Q: The target is a UPF0758 domain-containing protein from Staphylococcus chromogenes: MPRIKDLSPDEMPKERLLQNGAKSLSNTELIAILINTGSKGYSSIDIASRLLSYSQGLQSLKDLSLQELLSFDGIGQSKSTTLLAAFEIAHRINARTTSTQLVPIKNLIKLLKCFIMS

The starting minibinder is: SPEAEENIVYQGFITAFAIQLKEKSPEAAMEFLDLLAEKYDELAAKGLTESQIIKEVFELGLELYVILMDREKARKAAQ

The predicted pose of the binder on its target:
């Protein structure tokens, strides 16, 4: 495996996740992976850091509007709609659970297949 | 619980990967989801718990996402 210090800023969080698991990553690094690549001279880590600073945390990030997301340099329609859709789908899957039990990932996979086919 | 919070994070990532893949190629997104479903079934047949399964499915999902996104970039560049 390449050393993390030899990777681009956009690749470092992905390699760290593969090597050490998702729990090893900060909220900034997790959002950076969702953003995927940088834009307009900002790395994905830079964009994620600015976004989380604005929202004052991950819990509030899920509540940002499309227009609020679009106001950030480096976040266009693709990145903003991806973030919004991901949080809404996860919310709907978890909202169908009336207990604290885990929602099986296979339910998400089935839902996403329907989304892709539409 | 810590497991439920982790589950939400993993599901969010899988969703984002599928959406970004669909933007490149609906066929790539379906391939991604089919492979994850196959991995789920394999692990469930081995008797793993949902907590164990989601970790393995997520790890495969991240690897597939990187591979498939790179493959789609290469295919577009060859056009």
């Amino acid at each position: 495996m390449p050393r993390i210090k030899d990777l681009s800023p956009d690749e470092m969080p992905k390699e760290r996740l593969l090597q050490n698991g998702a729990k090893s990553l900060s909220n900034t690094e997790l959002i950076a992976i969702l953003i995927n690549t940088g834009s307009k001279g900002y790395s994905s880590i830079d964009i994620a850091s600015r976004l989380l600073s604005y929202s004052q945390g991950l819990q509030s990030l899920k509540d940002l509007s499309l227009q609020e997301l679009l106001s950030f340099d480096g976040i266009g329609q693709s990145k903003s709609t991806t973030l919004l859709a991901a949080f809404e789908i996860a919310h709907r899957i978890n909202a169908r659970t009336t207990s604290t039990q885990l929602v099986p990932i296979k339910n998400l996979i089935k839902l996403l297949k329907c989304f892709i086919m539409s | 619980s810590p497991e439920a919070e982790e589950n939400i994070v993993y599901q969010g990532f899988i969703t984002a990967f599928a959406i970004q893949l669909k933007e490149k190629s609906p066929e790539a997104a379906m391939e991604f989801l089919d492979l994850l479903a196959e991995k789920y079934d394999e692990l469930a047949a081995k008797g793993l718990t949902e907590s164990q399964i989601i970790k393995e499915v997520f790890e495969l999902g991240l690897e597939l996402y990187v591979i498939l996104m790179d493959r789609e970039k290469a295919r577009k560049a060859a056009q």

A: Every structure and binding outcome here is computed rather than measured.

Q: The first candidate swaps the binder's phenylalanine 13 to leucine and alanine 37 to valine. Phe13 rests on target Leu30 and Leu34, while Ala37 grazes target Ile109 and Lys113. Is it a weaker binder?

A: Yes, it is predicted to be weaker. It cannot be placed reliably, but leucine may cover that hydrophobic patch less well than the ring.

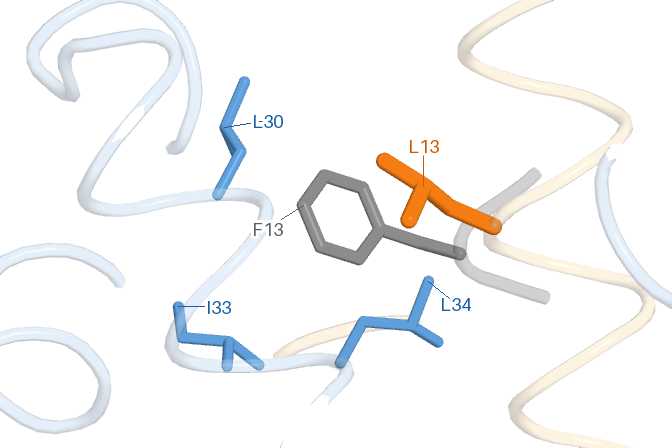
Phenylalanine 13 (gray) to leucine (orange), with target Leu30, Ile33 and Leu34 (blue). Throughout, dashed lines are the polar contacts of just the one model drawn; only those that persist from model to model count as bonds in the text.

Q: Take isoleucine 19, aspartate 34 and alanine 37, each to leucine. Ile19 meets target Thr82, and Asp34 forms a salt bridge with target Lys113, which Ala37 brushes. Would ordering this give me a better binder?

A: No, a worse one is predicted. Its placement is uncertain, though leucine cannot keep that salt bridge.

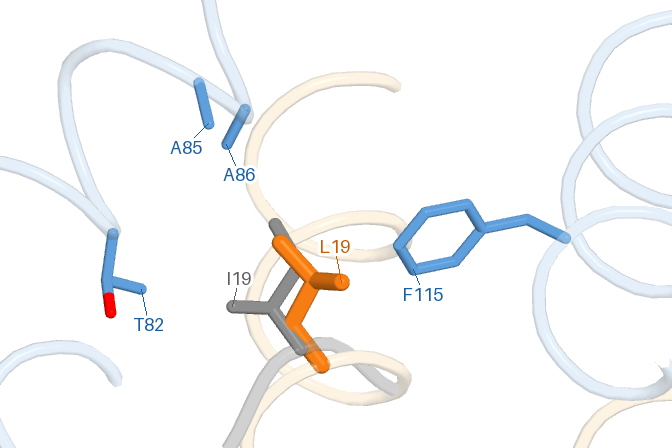
Isoleucine 19 to leucine, with target Thr82 and Phe115.

Q: Try isoleucine 19 to serine, aspartate 34 to glutamate and phenylalanine 58 to tryptophan. The originals contact target Thr82, Lys113 and, faintly, Ala22, respectively. Is binding affected?

A: It seems so: predicted binding weakens. No dependable arrangement emerges, so the cause stays open.

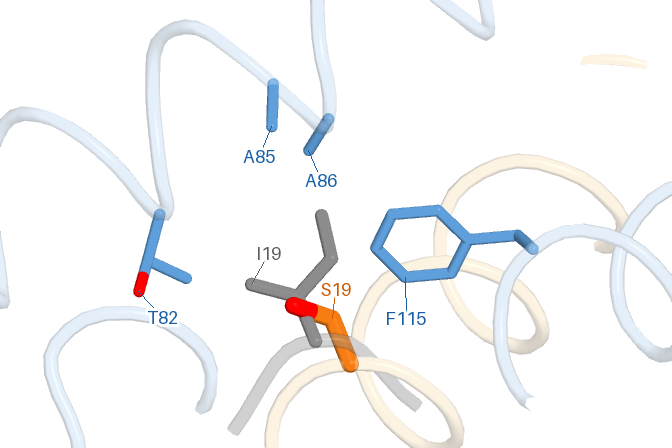
Isoleucine 19 to serine, with target Thr82 and Phe115.

Q: Do alanine 4 to glutamate, glutamate 38 to aspartate and lysine 55 to glutamate weaken it? Ala4 skims target Leu102, and the others make no lasting contact.

A: Not weaker, just equivalent in the prediction. Binder Glu55 pairs with target Lys23 and binder Val9 reaches target Leu58, but binder Ile19 leaves target Thr82, perhaps cancelling the gain. The start remains the current lead.

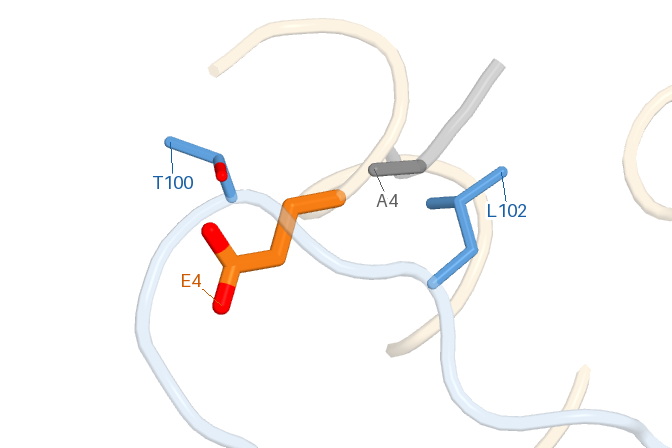
Alanine 4 to glutamate, with target Thr100 and Leu102.

Q: Consider aspartate 34 to serine, leucine 36 to glutamine and glutamate 50 to aspartate. Asp34 pairs with target Lys113, Leu36 grazes target Ile109, and Glu50 lies against target Pro104. Would I get a better binder?

A: No, expect a worse one. Losing the salt bridge may contribute, but the modelled complex is too uncertain to tell.

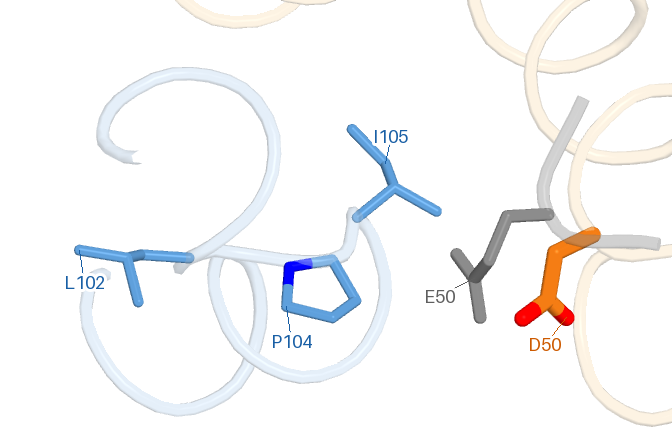
Glutamate 50 to aspartate, with target Leu102, Pro104 and Ile105.

Q: Next come alanine 4 to aspartate, glutamine 11 to leucine and leucine 33 to alanine. Ala4 skims target Leu102. Gln11 hydrogen-bonds to the target's Val103 backbone and touches its Ile105 and Leu108. Leu33 sits against target Ile109, Leu112 and Lys113. Is this weaker?

A: Far stronger in the prediction, in fact, and it becomes the current lead. Leu11 nestles among target Ala90, Ile105 and Leu108, Ala33 keeps target Lys113, and Asp4 brushes target Asn94. Binder Ile19 gains target Phe115, while binder Ala16 and Gln20 release target Leu34. Leucine plausibly suits its nonpolar surroundings better than an amide does, though no swap is isolated.

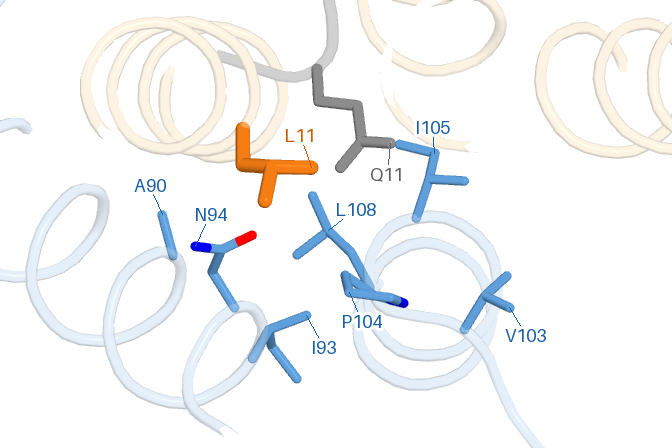
Glutamine 11 to leucine, with target Ala90, Val103, Ile105 and Leu108.

Q: On that lead, take methionine 30 to isoleucine, glutamate 50 to serine and phenylalanine 58 to leucine. Met30 touches target Lys113, Ile116 and Met117, Glu50 hydrogen-bonds to the target's Ile105 backbone, and Phe58 meets target Leu30. Would this bind better?

A: No, it is predicted to be far worse, with no trustworthy placement. The reshaped hydrophobic side chains may fit poorly.

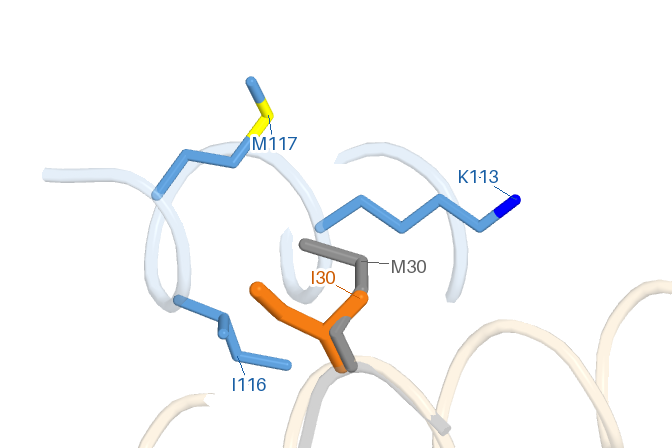
Methionine 30 to isoleucine, overlaid on the earlier pose, with target Lys113, Ile116 and Met117.

Q: Try glycine 12 to lysine, glutamate 56 to proline and leucine 62 to valine. Gly12 grazes target Ala86, Phe87 and Ala90, Glu56 pairs with target Lys23, and Leu62 contacts target Leu17 and Ile33. Does binding change?

A: It seems to: modelled binding weakens greatly. The binder shifts, Pro56 and Val62 lose contact, and Lys12 only skims target Thr98. Lysine may be too bulky there, and proline probably disturbs the third helix.

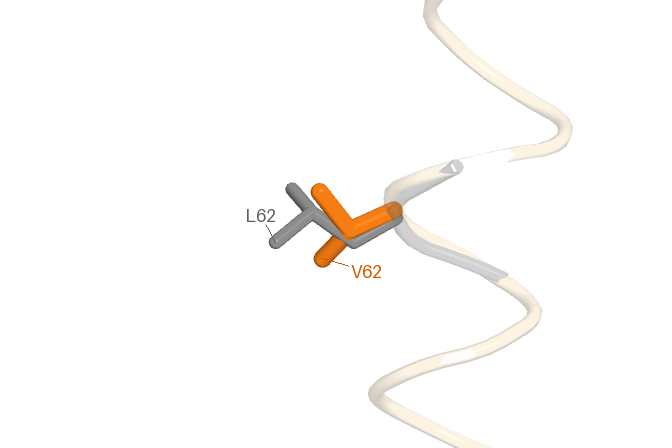
Leucine 62 to valine, with the old binder overlaid on the new pose and no target residue close enough to draw.

Q: What about phenylalanine 17 to isoleucine, aspartate 34 to serine and leucine 62 to alanine? Phe17 touches target Leu34, Asp34 pairs with target Lys113, and Leu62 meets target Leu17 and Ile33. Is it weaker?

A: Yes, by prediction. The binder moves, Ile17 and Ala62 disengage, and Ser34 hardly reaches target Lys113. Lost hydrophobic contact and charge pairing could both matter.

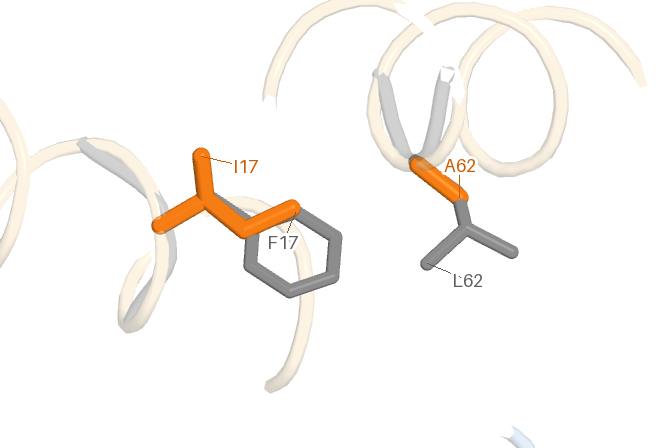
Leucine 62 to alanine and phenylalanine 17 to isoleucine, with the old binder overlaid on the new pose and no target residue within drawing range.

Q: Would valine 9 to isoleucine with phenylalanine 17 to tyrosine be better? Val9 lies against target Leu58, Gln59 and Lys62, and Phe17 against target Leu34.

A: No, it is computed to be worse. Ile9 merely brushes target Ala22, and Tyr17 target Ile33, suggesting that the larger side chains seat the first helix differently.

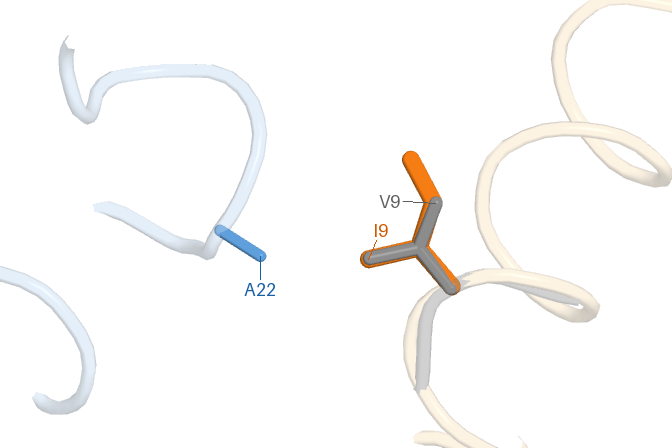
Valine 9 to isoleucine, with target Ala22 and the old binder overlaid on the new pose.

Q: Tell me whether tyrosine 40 to phenylalanine with glutamine 52 to glutamate affects binding. Tyr40 touches target Val103, Ile105 and Lys106, while Gln52 has no regular partner.

A: It seems to: predicted binding weakens. Phe40 keeps target Ile105 and Lys106 but loses Val103, and Glu52 stays unengaged. The hydroxyl may help seat the ring, though the added charge could also matter.

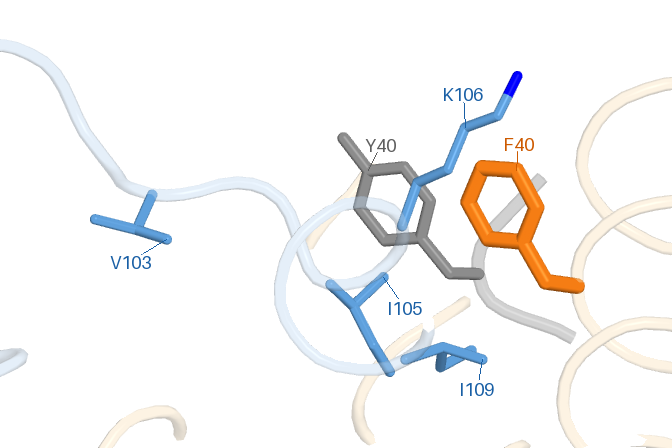
Tyrosine 40 to phenylalanine, with target Val103, Ile105 and Lys106.

Q: And tyrosine 40 to arginine with phenylalanine 58 to valine? Tyr40 has those same partners, and Phe58 rests on target Leu30. Is that weaker?

A: Yes, weaker as modelled. Arg40 sits beside the target's positive Lys106, which probably repels it, and Val58 loses touch with target Leu30.

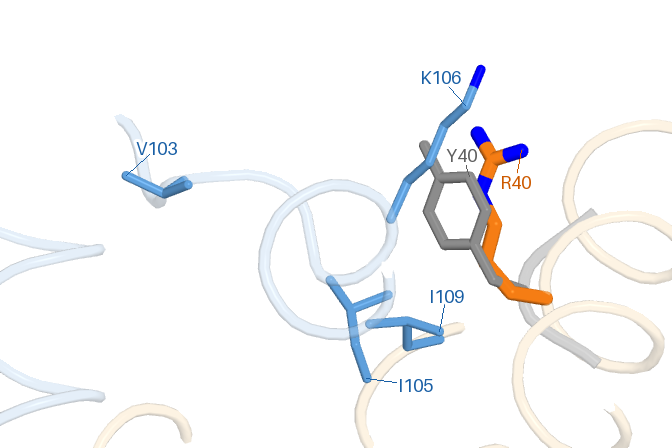
Tyrosine 40 to arginine, with target Val103, Ile105 and Lys106.

Q: Take alanine 37 to glutamate and glutamate 50 to serine. Ala37 grazes target Ile109 and Lys113, while Glu50 contacts the target's Val103, Pro104 and Ile105 backbone. Would ordering this give me a better binder?

A: Yes, a far better one is predicted, and it becomes the current lead. Glu37 lies on target Ile109 and forms a salt bridge with target Lys113, while Ser50 makes only glancing contact. Binder Phe13 gains target Ile31, and binder Leu62 target Ala22. The new bridge is a likely reason, since valine and leucine at 37 appear in losing candidates, but neither swap is tested alone.

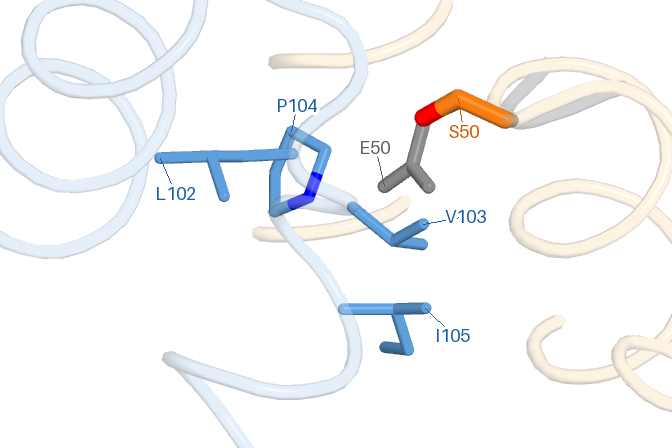
Glutamate 50 to serine, with target Val103, Pro104 and Ile105.

Q: From there, try leucine 11 to methionine, phenylalanine 17 to valine and alanine 18 to serine. Leu11 touches target Ala90, Ile105 and Leu108, Phe17 target Ile33 and Leu34, and Ala18 target Leu112. Is binding affected?

A: Apparently: predicted binding weakens sharply. No clear placement results, perhaps because several nonpolar contacts are disturbed together.

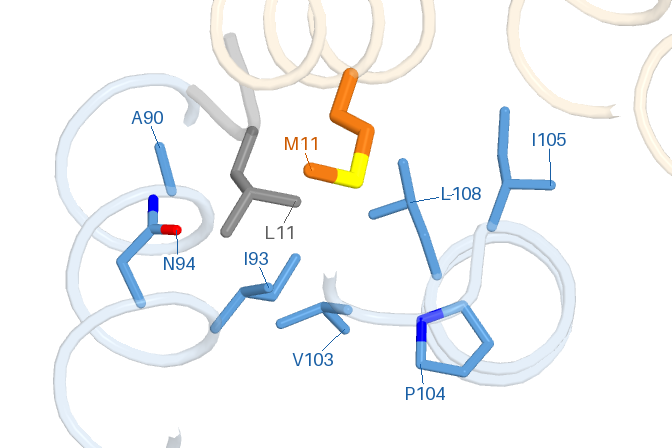
Leucine 11 to methionine, with target Ala90, Ile105 and Leu108.

Q: Do glutamate 6 to serine and glutamate 23 to leucine weaken it? Glu6 brushes target Gln59, and Glu23 target Thr82.

A: Yes, it is computed to be far weaker. Ser6 hydrogen-bonds to target Gln59, and Leu23 makes no lasting contact. Binder Glu5 loses its bridge to target Lys62, and binder Ile8 leaves target Ala90. The swapped residues' own contacts don't explain so large a drop.

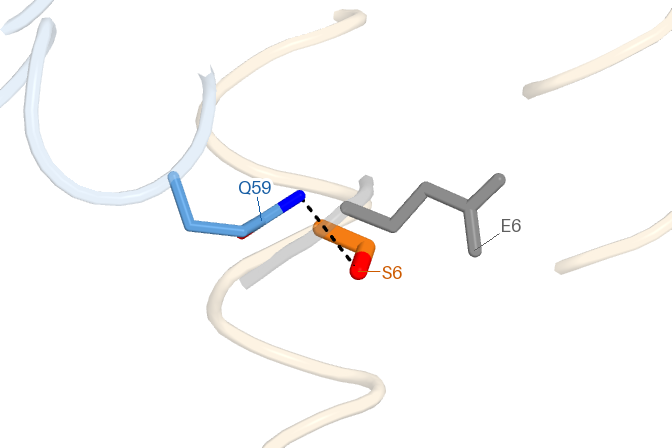
Glutamate 6 to serine, with target Gln59.

Q: Consider phenylalanine 13 to methionine, leucine 36 to isoleucine and valine 66 to glutamate. Phe13 sits among target Leu30, Ile31, Leu34, Leu58, Leu61 and Phe87. Leu36 meets target Ile109, and Val66 target Lys14, Leu17 and Leu18. Would this be better?

A: No, expect a far worse binder. Met13 contacts only target Ile33, while Ile36 keeps its partner. Glu66 pairs with target Lys14 but approaches the target's negative Glu11. Vacating the hydrophobic pocket probably outweighs the new salt bridges.

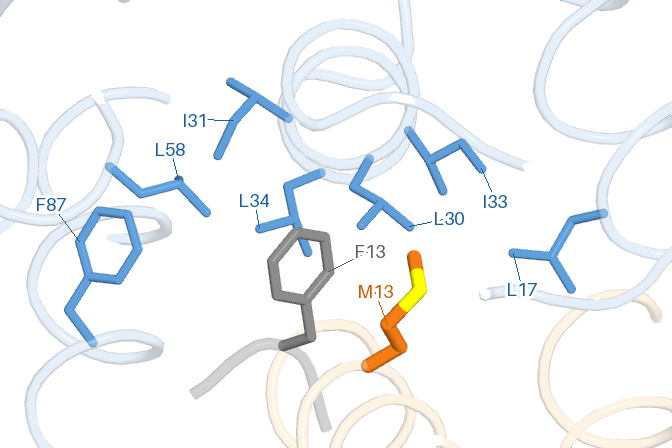
Phenylalanine 13 to methionine, with target Leu30, Ile33, Leu34 and Phe87.

Q: Tell me whether isoleucine 8 to threonine with glycine 61 to serine affects binding. Ile8 touches target Lys62, Ala90, His91 and Asn94, and Gly61 has no regular partner.

A: It doesn't appear to in the prediction, so the current lead stays. Thr8 keeps those neighbours, now hydrogen-bonding to target Asn94, and Ser61 remains unengaged. This partly polar site seems to accept either branched side chain.

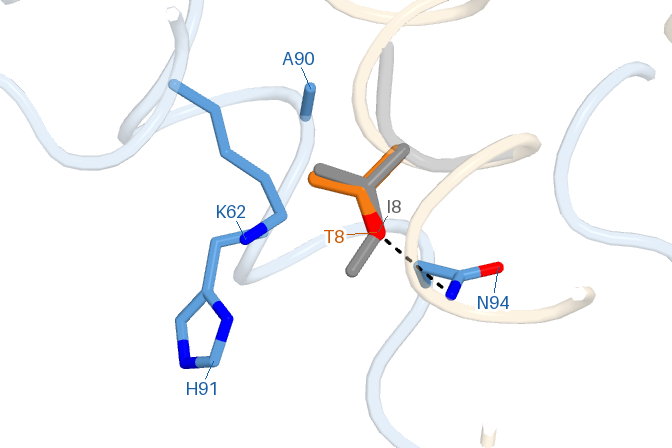
Isoleucine 8 to threonine, with target Lys62, Ala90, His91 and Asn94.

Q: Try leucine 11 to phenylalanine, lysine 22 to tyrosine and leucine 36 to phenylalanine. Leu11 contacts target Ala90, Ile105 and Leu108, Lys22 hydrogen-bonds to the target's Phe115 backbone, and Leu36 meets target Ile109. Is it weaker?

A: Yes, far weaker by prediction. The arrangement is unresolved, but the rings may overcrowd the interface.

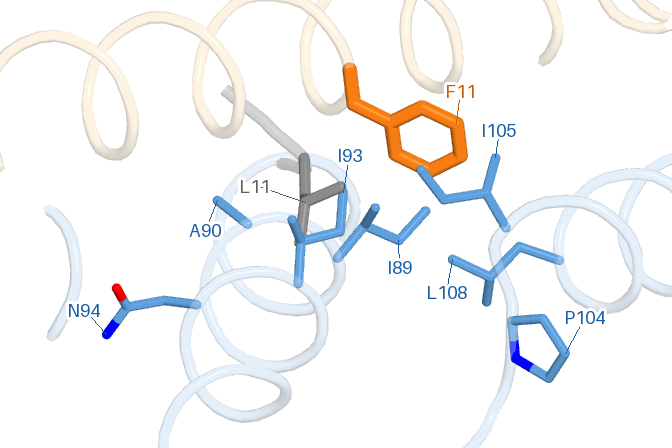
Leucine 11 to phenylalanine, with target Ala90, Ile105 and Leu108.

Q: Would proline 2 to serine with isoleucine 19 to valine be better? Pro2 skims target Gln59, and Ile19 touches target Thr82 and Phe115.

A: No, it is modelled as far worse. The binder shifts, Ser2 is unengaged, Val19 keeps only target Phe115, and binder Glu5 loses target Lys62. Valine may be too short to span the site.

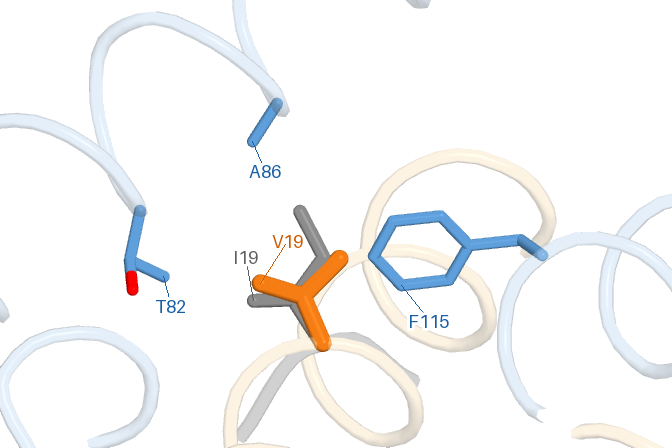
Isoleucine 19 to valine, with target Thr82, Ala86 and Phe115.

Q: Which design is best overall?

A: The current lead, predicted to bind far better than the start. It carries alanine 4 to aspartate, glutamine 11 to leucine, leucine 33 to alanine, alanine 37 to glutamate and glutamate 50 to serine: SPEDEENIVYLGFITAFAIQLKEKSPEAAMEFADLLEEKYDELAAKGLTSSQIIKEVFELGLELYVILMDREKARKAAQ

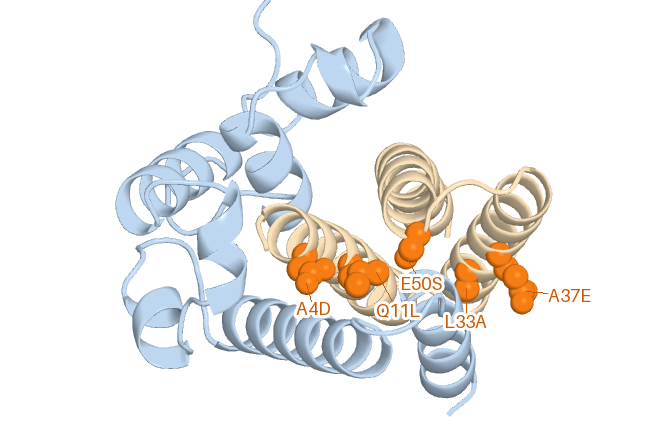
The final complex, with the target pale blue, the binder pale orange and side chains that differ from the start as orange spheres.

Q: What does this target want from a binder?

A: Since swaps come in groups, preferences at single positions are inferred. The predictions favor a closely fitted hydrophobic face on the binder's first helix: leucine at 11 against target Ala90, Ile105 and Leu108, phenylalanines at 13 and 17 around target Leu34, and isoleucine at 19 between target Thr82 and Phe115. Binder Tyr40, Phe58 and Leu62 extend that surface from the other helices. They also favor binder Asp34 and Glu37 as acidic partners for target Lys113.

They disfavor shrinking those hydrophobic anchors, methionine or a ring at 11, positive charge beside target Lys106, and proline within the third helix. Binder position 8 appears more forgiving, accepting isoleucine or threonine.